# A minibinder against Cystatin-A3, side chain by side chain

We begin with an 82-residue minibinder that lays a long loop and a helix against its target, Cystatin-A3 from Dictyosteliaceae.

Here is the starting design: QSLLERLRSIFEDALKKPKRKKKDLEKFFNEITEFFRNNGMEEDLDFTFDFSGISDETFDELFEDYVEFFEKLLKKVLKKRQ

And here is the target: MTGGISPHPINATPEIQEITNTVKEQLEKKLGTNYSIFQAISYKKQLVNGMNYFIKVKTDNGYDHIRVYEAFKGTPNLVSVQQHKSLEDDITYF

Co-folded model of the target and the binder:
């Protein structure tokens, strides 16, 4: 069951960039790489027992979409990644 | 503060119903959505809900967190519109 408006992507804010930065090392470790460019571009979010964020991130190698979960009063944790995206690819709820 | 009190009453009404089923939780979140919509804040609901994994017990455990989330959202919206 979903509520609220079925959202279009929202342009990243400093808050979203902070969340993105928090999981940067987790993603780098998972992928075996280091990024010089790790810029949040846009995102969607989903209220659950905390918040899921689905973030389009510009990297050195193009674009990735990442899923991040943040429990209420918790810290963000990387859940999953979709690599090899383009700027034009729509963010999905994965 | 009148909007905050009205929002709070939606939460308080939800607490009056013990043993809430999934459709009761759906109704509750729909009432929250309608509250924001009726006050011209529909565009500020920039997220979807997924409570498929949220039981009545989990809702009770997270009630204060949901209150804080939506009250913070309302306060942010009101500040932005000044």

Every structure we discuss is modelled, and every effect on binding is a computed judgment of that model's interface, with nothing measured.

The binder's loop runs alongside a target strand. Binder T48 makes backbone hydrogen bonds with target K45 and L47, binder D50 also pairs with that leucine's backbone, and binder D46 forms a salt bridge with target K45. Around target L47 gather the binder's aromatic rings: F47 and F49 from the loop, and Y66, F69 and F70 from helix 3. That helix also meets target F72 and K73.

Each mutant is made from the best design so far, which I call the template, and is judged against it.

## Helix 3 and the strand-pairing loop

Let's start with E68Y, in binder helix 3. Predicted binding is reduced. The glutamate forms a salt bridge with target K73, while the tyrosine finds no lasting partner, and binder F49 also loses touch with target G3. A neutral ring seems a poor substitute for a negative charge beside this lysine, so we keep E68.

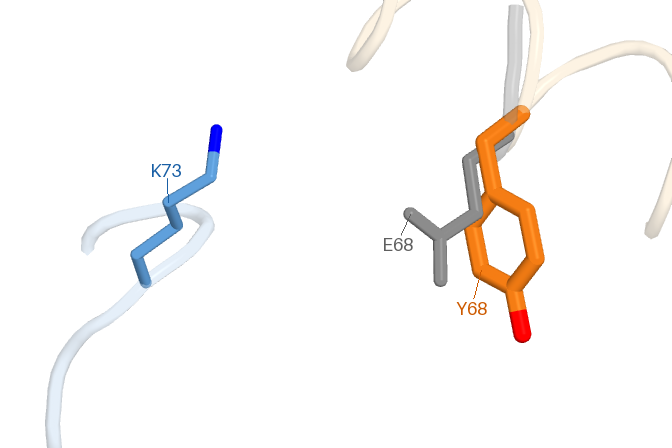
E68Y beside target K73, with the old side chain in gray, the new one in orange and the target in blue. These views use one predicted model apiece and draw its polar contacts as dashes; the text follows the consensus of the predictions, so the two can differ.

Next comes E43P, in the binder's loop, which the calculation disfavors. The glutamate only grazes target I5, and the proline makes no stable contact. Farther off, binder D44 replaces D46 as the charged partner of target K45, and binder D65 and E68 both lose their salt bridges to target K73. Proline restricts the backbone, so it may be shifting how the whole binder sits. The template stands.

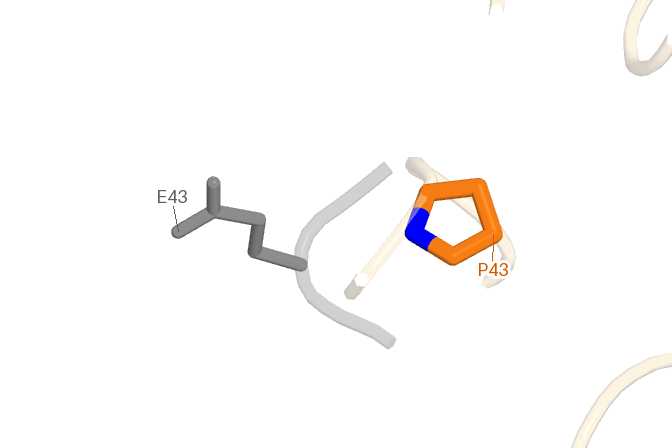
E43P, with the old binder laid onto the new pose and no target residue near enough to draw.

Further along the loop, T48W leaves predicted binding essentially unchanged. The threonine rests against target P7. Tryptophan keeps that contact and the backbone hydrogen bonds, and also reaches target S6, K44, Q46 and Y93. Notice that touching more of the target does not automatically make a better design. We stay with threonine.

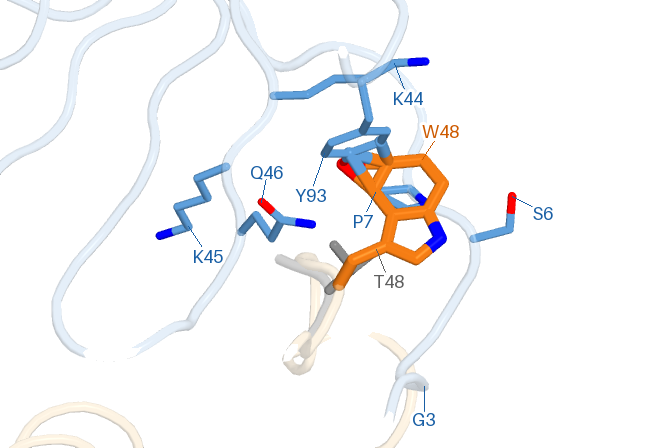
T48W among target residues including S6, P7, K44, Q46 and Y93.

With the loop edit L45Y, predicted binding is sharply reduced. The binder's leucine makes only a glancing contact with target I5, yet with tyrosine there the model cannot place the binder reliably. That faint contact does not explain so large an effect, though the bigger ring might disturb the loop's own packing. We keep the leucine.

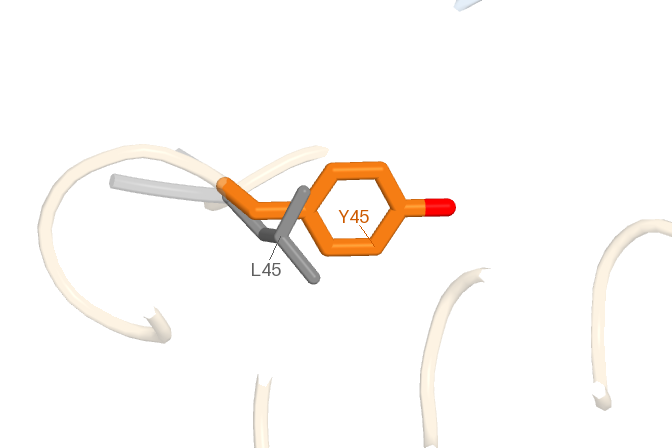
L45Y, with no target residue close enough to be shown.

Now take F49L, in the same loop. Predicted binding is improved. Phenylalanine lies against target T2, G3, G4 and L47. Leucine retains just G3 and L47, while binder T48 picks up target Y93. One reading is that a smaller hydrophobic side chain lets the loop settle more comfortably beside the target's N-terminal segment. This mutant becomes the template.

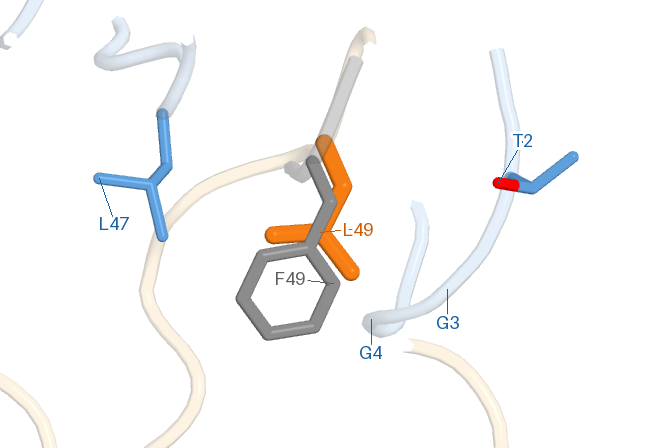
F49L with target T2, G3, G4 and L47.

## Around target F72 and along the strand

Back in binder helix 3, D65G is disfavored by the calculation. The aspartate both leans on target F72 and forms a salt bridge with target K73. Glycine loses the bridge and scarcely reaches the ring. Its flexibility may also cost the helix some stability. D65 stays.

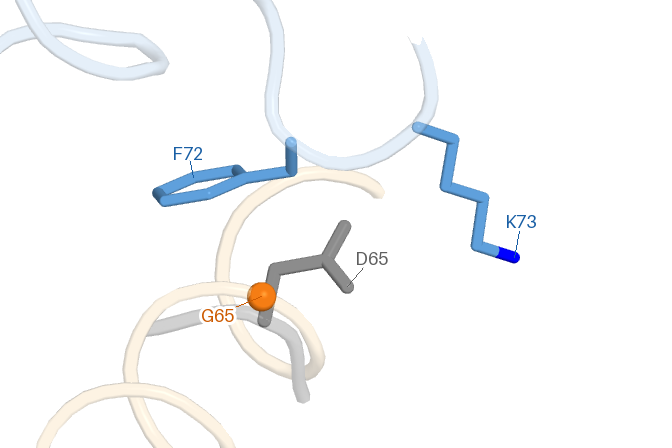
D65G next to target F72 and K73.

We return to T48W, now on the template carrying F49L, and predicted binding is greatly reduced. Threonine here touches target Y93. Tryptophan keeps that and the backbone pairing and adds target K44, Q46 and F54, but it lacks its earlier contacts with target S6 and P7, and binder E42 lets go of target I5. Apparently the neighboring residue changes how the large ring is accommodated, so an edit tolerated on one template can be costly on another. We set it aside.

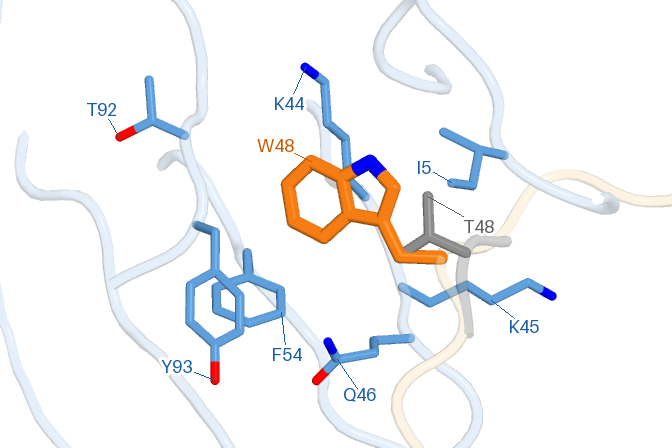
T48W with target residues including K44, Q46, F54 and Y93.

For L62T, in helix 3, predicted binding is about the same. The binder's leucine sits against target N49 and F72, whereas threonine merely brushes N49. Full leucine packing therefore seems dispensable, at least with threonine in its place. With nothing gained, the template keeps L62.

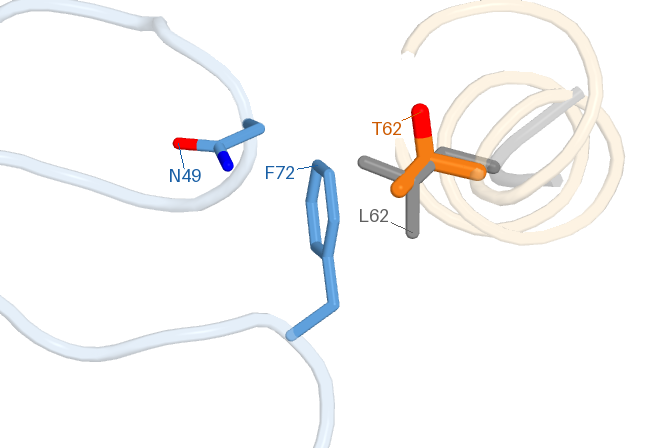
L62T near target N49 and F72.

One turn along the helix, D65I is strongly disfavored. Isoleucine still contacts target F72, but it cannot form the salt bridge with target K73, and binder L62 loses its own contact with F72. Hydrophobic contact does not appear to make up for the missing charge, and a side chain branched so near the backbone may sit awkwardly in a helix. We retain the aspartate.

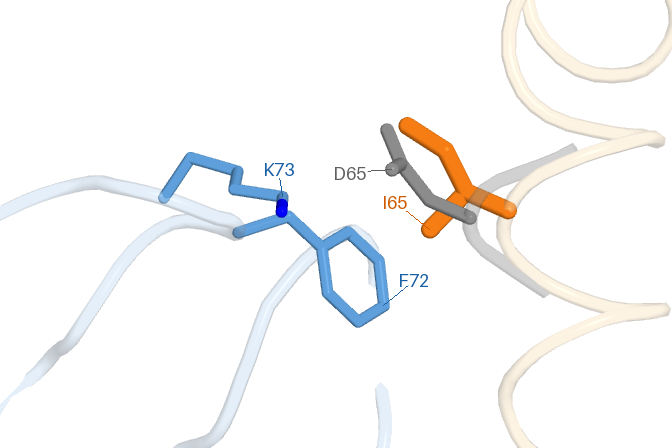
D65I alongside target F72 and K73.

In the binder's loop, D46S reduces predicted binding by a wide margin. The aspartate lies against target I10 and pairs with the charge of target K45. The serine mutant has no dependable placement, so we have no new contacts to read. Losing the charge pair is a plausible cause, since serine is short and neutral. The template is left alone.

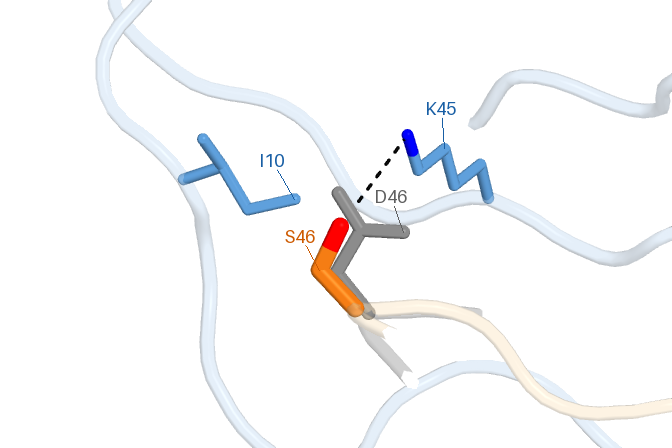
D46S with target I10 and K45.

What about L62A, in helix 3? The calculation disfavors it. Alanine holds neither of the leucine's contacts with target N49 and F72, and binder E42 comes away from target I5. Since threonine is tolerated here, the position may simply need more bulk than a methyl group. Leucine remains.

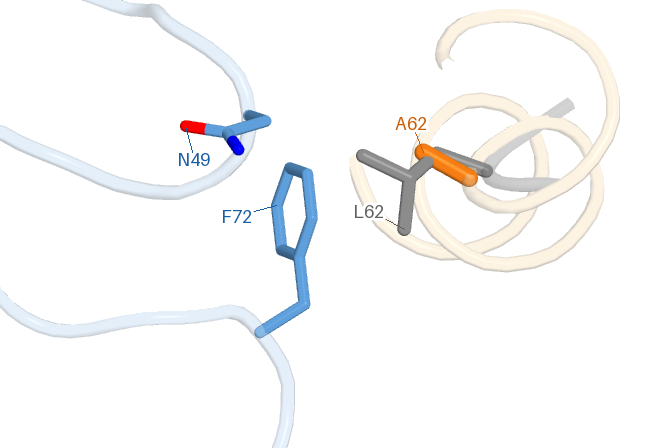
L62A beside target N49 and F72.

The loop mutant F47R shows a large reduction in predicted binding. The binder's phenylalanine nestles against target K45 and L47, and with arginine the model finds no convincing arrangement for the complex. My inference is that a positive charge suits neither neighbor, one being a lysine and the other hydrophobic. We keep the ring.

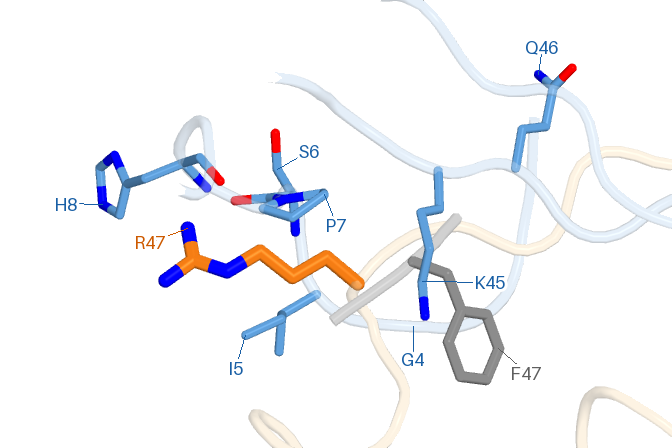
F47R laid onto the earlier design's pose, with target residues including I5, P7, K45 and Q46.

## Helix 1 and the target's N-terminal segment

We move to binder helix 1 for A14I, and the calculation favors it. Neither alanine nor isoleucine makes a persistent contact with the target, so the changes are indirect. Binder F29 gains target G3 and G4, and binder L45 now settles against target I5. Meanwhile binder D46, T48 and L49 lose their packing with target I10, Y93 and L47, respectively.

Perhaps the larger hydrophobic side chain adjusts the binder's internal packing and presents helix 2 better to the target's N-terminal segment, although the contacts alone cannot establish that. The template now carries both F49L and A14I.

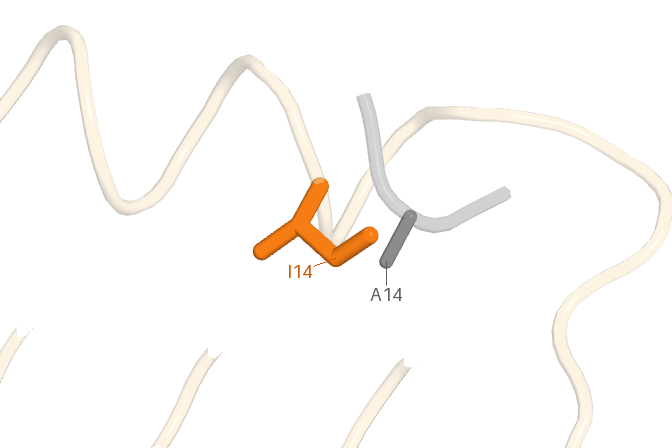
A14I, with the old binder laid onto the new pose and no target residue within drawing distance.

## Along helix 3

On this template we revisit D65G, and predicted binding is greatly reduced. Again the salt bridge to target K73 goes, and only a trace of contact with target F72 survives. Binder F29 also trades target G3 and G4 for L47, and binder T33 loses its packing against target G4. This retreat of helix 2 from the N-terminal segment may be why the penalty is larger than before. We keep D65.

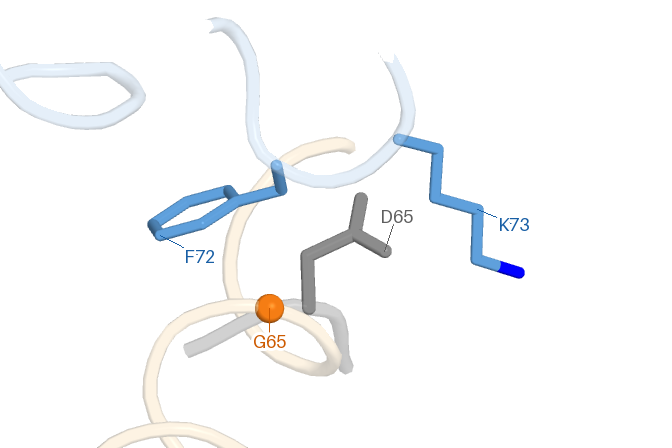
D65G on the template carrying A14I, with target F72 and K73.

At the same position, D65V is heavily disfavored by the calculation. Valine preserves the contact with target F72 but gives up the bridge to target K73. The loop rearranges too: binder D46 regains target I10 but loses a hydrogen bond to target Y43 and its packing against target K45. Glycine, isoleucine and valine all lack the negative charge, which is the simplest shared explanation. The aspartate stays.

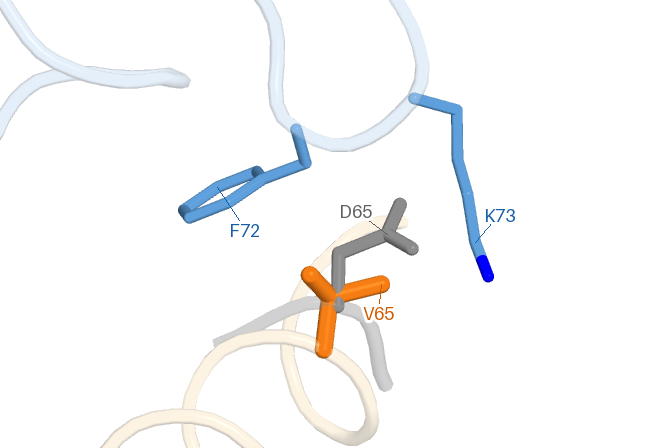
D65V facing target F72 and K73.

With E57S, earlier in helix 3, predicted binding is effectively unchanged. Neither the glutamate nor the serine engages the target steadily, which suggests that a charge without a partner across the interface matters little. The edit is not carried forward.

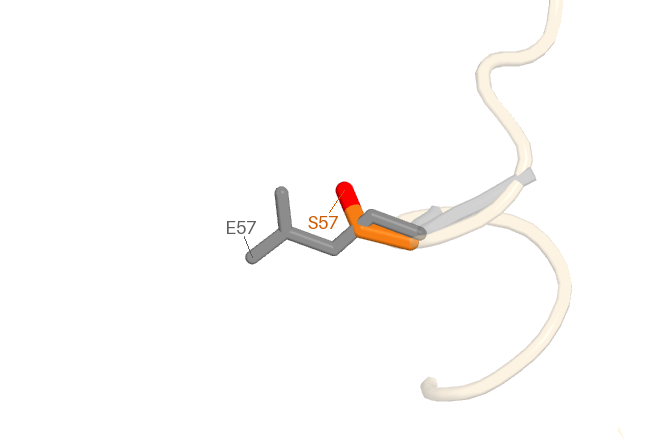
E57S, with no target residue near enough to appear.

## The interface as a whole

The best design overall combines F49L and A14I. Its predicted binding is much improved over the start, and its interface is modelled with confidence.

Here is its sequence: QSLLERLRSIFEDILKKPKRKKKDLEKFFNEITEFFRNNGMEEDLDFTLDFSGISDETFDELFEDYVEFFEKLLKKVLKKRQ

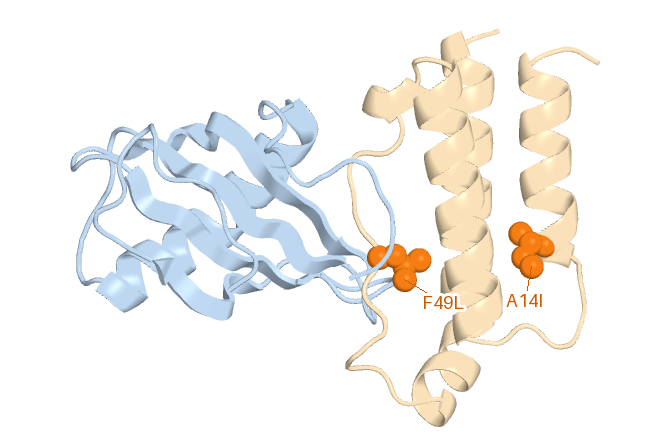
The whole final complex, with the target in pale blue, the binder in pale orange and the side chains changed by A14I and F49L as orange spheres.

So what does this target want? The predictions favor a binder loop that pairs its backbone with the target strand through T48 and D50, with binder F47, Y66, F69 and F70 gathered around target L47. Of those rings, only F47 is tested by an edit. They also favor acidic side chains opposite the target's lysines: binder D46 for K45, and binder D65 and E68 for K73.

Elsewhere, the preference is about size. The calculation favors leucine over phenylalanine at binder position 49, something larger than alanine at 62, and isoleucine over alanine at 14, away from the target. In the resulting model, binder F29, T33, F36 and L45 help cover the target's N-terminal segment.

The predictions argue against neutralizing those paired acids, and against proline at binder position 43, tyrosine at 45 or arginine at 47. Tryptophan at 48 offers no predicted gain, and is strongly disfavored once leucine occupies 49, even though it touches more of the target.